# Substitutions in a nanobody modelled against an Aliamphritea copper-binding protein

Target, a plastocyanin/azurin family copper-binding protein from Aliamphritea: MKISLMLVVVMGLAGVNSFAQEYEIGQKNKEFTVKELTVRVGDKMTFTNQDPFFHNIYSLSESQSFDLGSYPKGNQRSVVAEKPGTLTVECAIHPNMQMTIHVEE

Starting nanobody (VHH): QVQLVESGGGLVQPGRSLRLSCAASGYTLSDKYVAWYRQAPGKQRELVASIFKAPIINYADSVKGRFTISRDNGKNTVYLQMNSLKPEDTAVYYCNVGDDDYWGQGTQVTVSS

The target site comprises strand residues Asn56, Tyr58, Asp67, Leu68, Gly69, Ser70 and Asn75, and loop residues Lys30, Phe54, Leu60, Pro72, Ala92, Ile93 and His94. The starting binder meets it with all three CDRs and with framework residues Tyr37, Leu47 and Trp103. Numbering is sequential along each chain.

All structures and binding outcomes here are computational predictions, not measurements. Each mutant is made from and compared with the current lead, initially the starting nanobody.

## 1. Y33N

With Y33N in place, predicted binding is far weaker than for the current lead. Binder Tyr33, in CDR1, packs against target Asn56, Ser70, Ala92 and Ile93 and hydrogen-bonds to Ser70. The mutant has no reliable pose. Asparagine can form hydrogen bonds, but probably lacks the reach and nonpolar surface needed here.

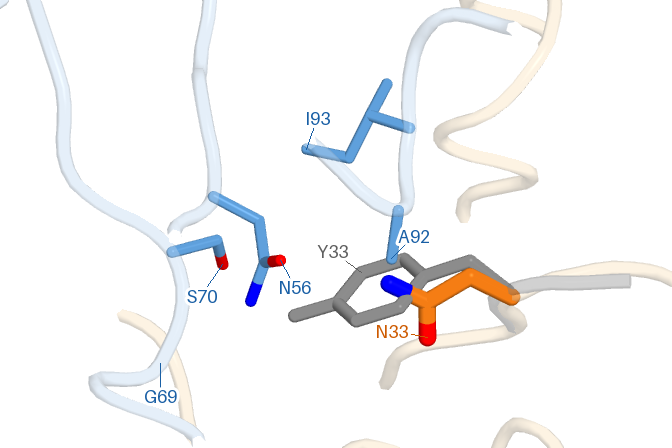
Y33N overlaid on the earlier pose near target Asn56, Ser70, Ala92 and Ile93, with the old side chain gray, the new one orange and target residues blue. Throughout, dashed lines are the polar contacts of just the one model drawn; a bond that most other predictions lack is treated as absent in the text.

## 2. G98T

Introduced into CDR3, G98T is a large setback for predicted binding. Binder residue 98 only grazes target Ile93 before and after, so the contacts do not explain the loss. The loop may need a backbone conformation that glycine adopts more readily.

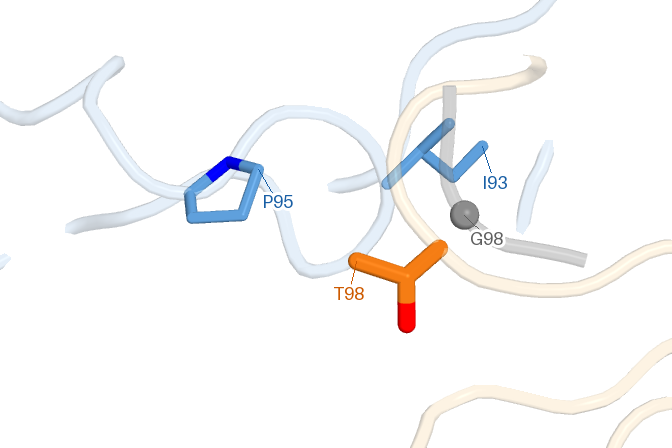
G98T with target Ile93 and Pro95.

## 3. D31K

D31K is likely neutral for binding, and is not kept. Neither side chain at this CDR1 position touches the target consistently. Elsewhere, binder Ile56 gains packing on target Tyr58, while binder Tyr33 loses packing on Ser70, Tyr37 its hydrogen bond to Ser70, and Leu47 its contact with Gly69.

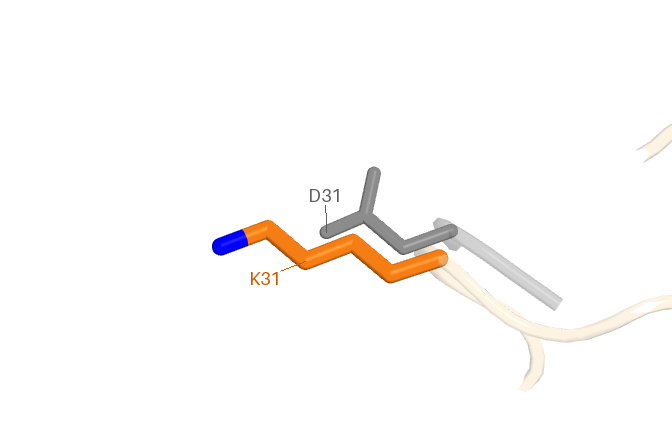
D31K, with no target residue close enough to draw.

## 4. Y33I

Consider Y33I, which sharply worsens predicted binding. No dependable pose emerges. Isoleucine is hydrophobic, but has neither tyrosine's flat ring to lay against target Ala92 and Ile93 nor a hydroxyl for Ser70, suggesting that nonpolar character alone is insufficient.

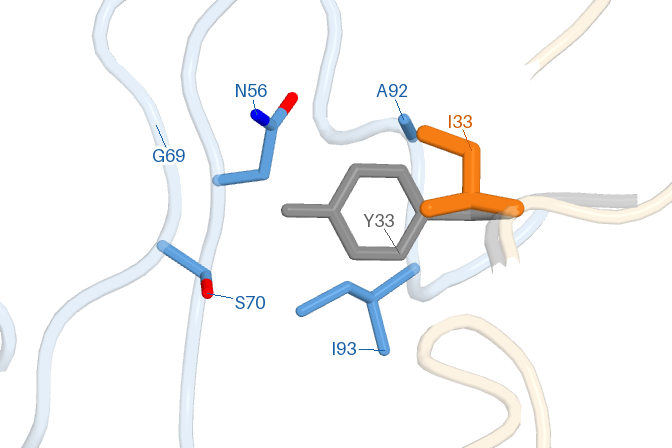
Y33I overlaid on the earlier pose near target Ser70, Ala92 and Ile93.

## 5. D100E

With D100E, predicted binding is about the same, and the current lead stays. Binder Asp100, in CDR3, forms a salt bridge with target Lys30, whereas the longer glutamate finds no steady partner.

Binder Leu47 gains packing on target Ser70, Asn58 gains a hydrogen bond to Asp67, Ile56 shifts from Asp67 to Tyr58, and Tyr33 stops packing on Ser70. The salt bridge is perhaps minor, or offset by these shifts.

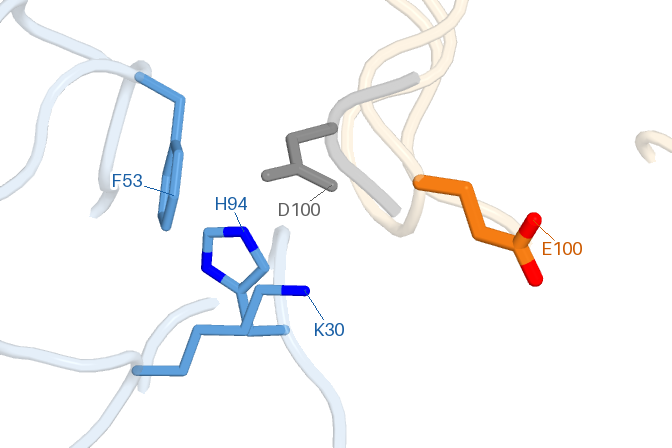
D100E with target Lys30, Phe53 and His94.

## 6. Y33V

In this binder, Y33V is a major setback for modelled binding. The mutant cannot be placed on the target with confidence. Valine is probably too short to span target Asn56, Ser70, Ala92 and Ile93, and its side chain cannot hydrogen-bond.

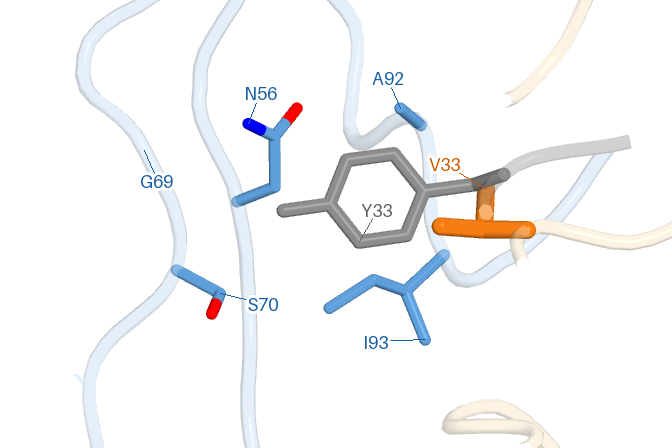
Y33V with target Asn56, Ser70, Ala92 and Ile93.

## 7. K32Y

K32Y is predicted to benefit binding, and the mutant becomes the current lead. Neither residue at this CDR1 position makes steady target contact, and the only gain is binder Leu47 packing on target Ser70. The effect may be indirect, with the aromatic ring steadying the loop beside Tyr33.

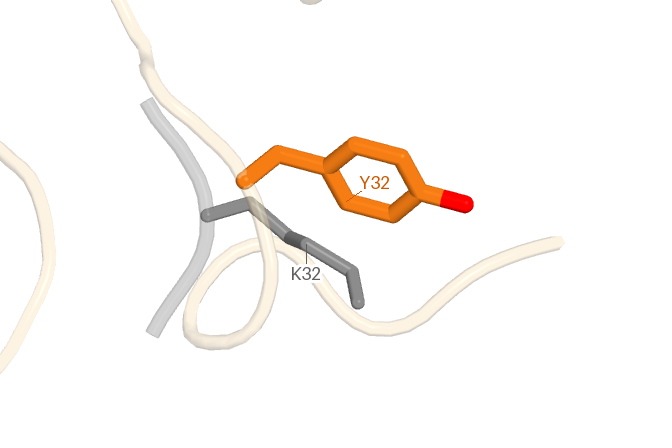
K32Y, with no target residue close enough to draw.

## 8. D101G

Consider D101G, which tends to worsen predicted binding. Neither aspartate nor glycine at this CDR3 position has a lasting target contact, leaving no direct explanation. Glycine might make the loop too flexible.

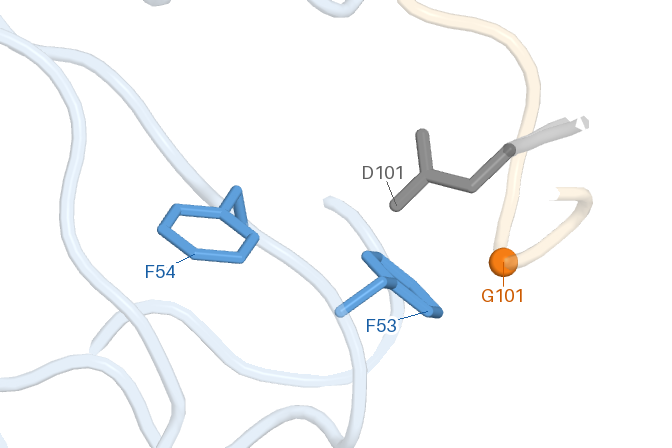
D101G with target Phe53 and Phe54.

## 9. K53W

With K53W in place, computed binding is much weaker. Binder Lys53, in CDR2, just brushes target Tyr58. Tryptophan could in principle stack on that ring, but the mutant has no credible pose. A bulky, rigid indole may not fit where flexible lysine does.

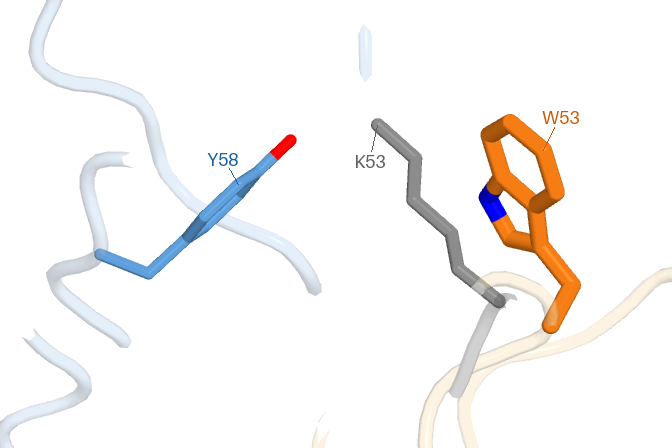
K53W overlaid on the earlier pose near target Tyr58.

## 10. Y33I

Introduced into the lead carrying Tyr32, Y33I is again a severe setback for predicted binding. Binder Tyr33 here hydrogen-bonds to target Ser70 and packs on Ser70, Ala92 and Ile93, while the isoleucine mutant has no reliable pose. The neighbouring tyrosine apparently cannot stand in for it.

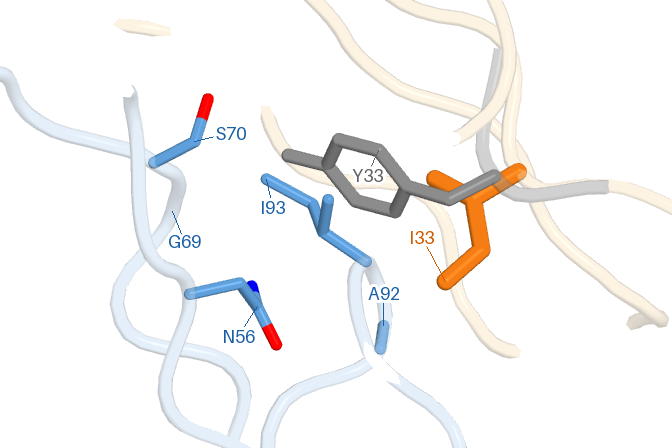
Y33I overlaid on the earlier pose near target Ser70, Ala92 and Ile93.

## 11. F52M

F52M is likely highly detrimental to binding. Binder Phe52, in CDR2, rests against target Tyr58 and Ala92, and with methionine the pose becomes uncertain. A flexible chain, although hydrophobic, probably cannot replace a rigid aromatic face against these residues.

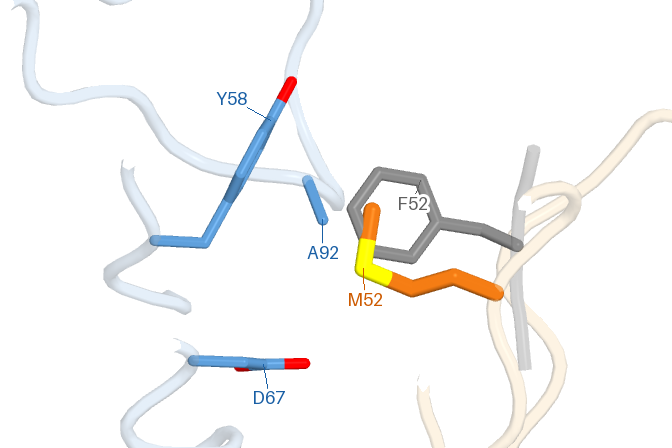
F52M with target Tyr58, Asp67 and Ala92.

## 12. I56L

Consider I56L, which improves predicted binding and is carried forward. Binder Ile56, in CDR2, packs on target Leu60 and Asp67. Leucine keeps Leu60 and trades the charged Asp67 for the ring of Tyr58, a more natural partner for a hydrocarbon side chain. Binder Lys53 now also packs on Tyr58, so the gain plausibly reflects a closer CDR2 fit.

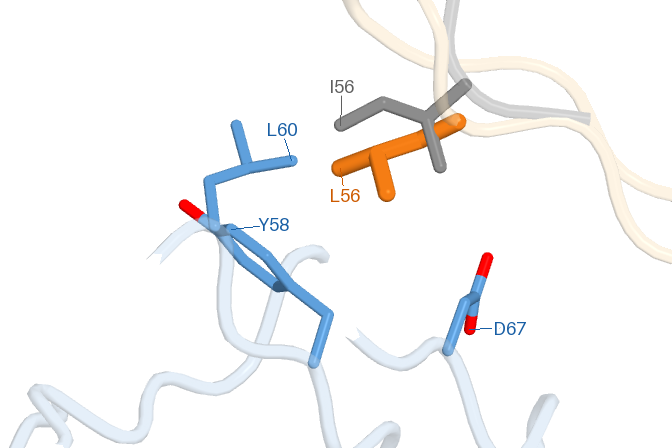
I56L with target Tyr58, Leu60 and Asp67.

## 13. D31K

With D31K added to Tyr32 and Leu56, predicted binding is stronger, and this mutant becomes the current lead. Position 31 still has no steady target contact. In CDR3, however, binder Asp99 now hydrogen-bonds to and packs on target His94, while binder Asp100 leaves target Phe53. The substitution was neutral in the starting nanobody, so its effect seems indirect and dependent on background.

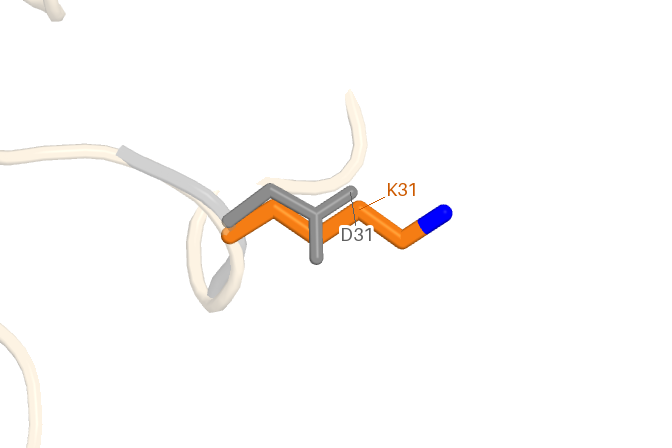
D31K, with no target residue close enough to draw.

## 14. K31S

Introduced into this lead, K31S is a setback for predicted binding. Serine, like lysine, stays clear of the target, but the hydrogen bond from binder Asp99 to target His94 disappears. In this background, lysine may help position the acidic CDR3 in a way that neither serine nor aspartate does.

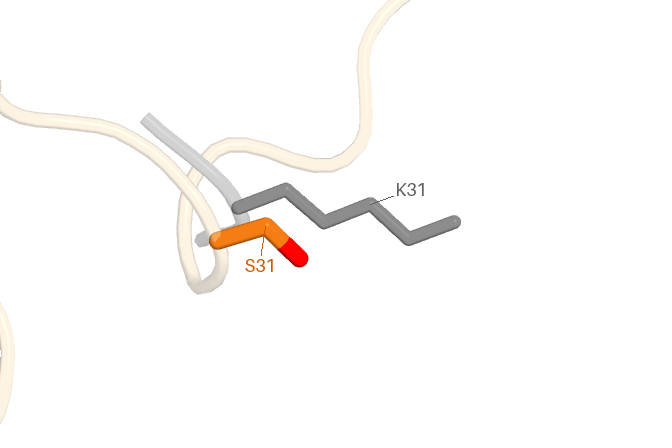
K31S, with no target residue close enough to draw.

## 15. L56V

L56V is likely detrimental to binding. Valine retains leucine's contacts with target Tyr58 and Leu60 and adds Asp67, so more contacts need not mean a better fit. Both valine and isoleucine branch at the β-carbon and touch Asp67, suggesting that leucine's more distant branch suits this patch better.

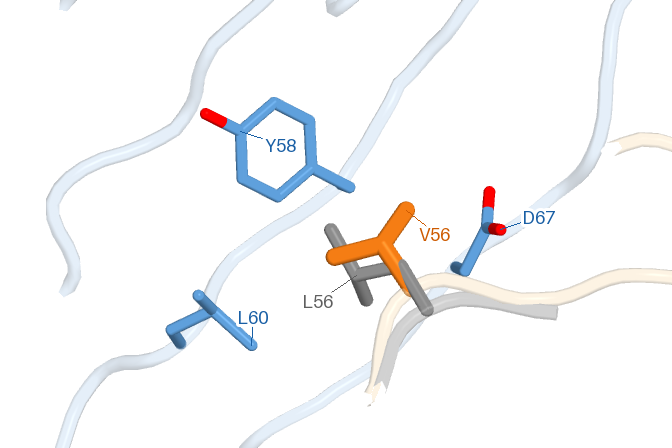
L56V with target Tyr58, Leu60 and Asp67.

## 16. Y33M

Consider Y33M, which greatly worsens predicted binding. Methionine preserves packing on target Ala92 and Ile93 but loses tyrosine's packing and hydrogen bond at Ser70. Binder Tyr37 gains packing on Ser70, while binder Asn58 loses packing on Asp67 and Asp99 its hydrogen bond to His94. Covering only the nonpolar part of this patch appears inadequate.

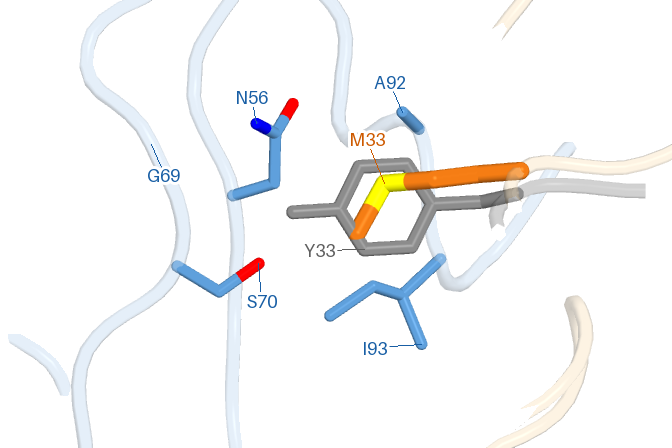
Y33M with target Ser70, Ala92 and Ile93.

## Final design and target preferences

The best design is mutant 13, carrying D31K, K32Y and I56L. It is predicted to bind far better than the starting nanobody, with a confidently modelled interface.

Final sequence: QVQLVESGGGLVQPGRSLRLSCAASGYTLSKYYVAWYRQAPGKQRELVASIFKAPLINYADSVKGRFTISRDNGKNTVYLQMNSLKPEDTAVYYCNVGDDDYWGQGTQVTVSS

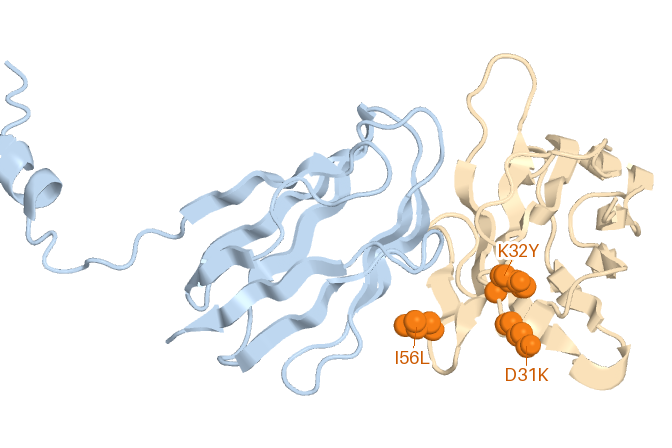
The final complex, with the target pale blue, the binder pale orange and side chains that differ from the start as orange spheres.

The predictions favor two aromatic anchors on the binder. Tyr33 combines packing on target Ala92 and Ile93 with a hydrogen bond to Ser70, and Phe52 lies against target Tyr58 and Ala92. Beside them, leucine is the preferred residue tested at binder position 56, covering target Tyr58 and Leu60 with help from binder Lys53 and Pro55.

Other contacts are present but untested by substitution. Binder Asp99 forms a salt bridge with target Lys30 and a hydrogen bond with His94, and binder Asn58 hydrogen-bonds to the target's Asp67 backbone. In the framework, Tyr37 and Trp103 pack on target Phe54, Tyr37 hydrogen-bonds to Ser70, and Gln44 and Leu47 meet Pro72 and Gly69, respectively.

The predictions also favor binder residues with little or no direct contact: Tyr32, Gly98, Asp101 and, once Tyr32 and Leu56 are present, Lys31. They disfavor nonaromatic replacements at 33 and 52, tryptophan at 53, β-branched residues at 56, threonine at 98 and glycine at 101.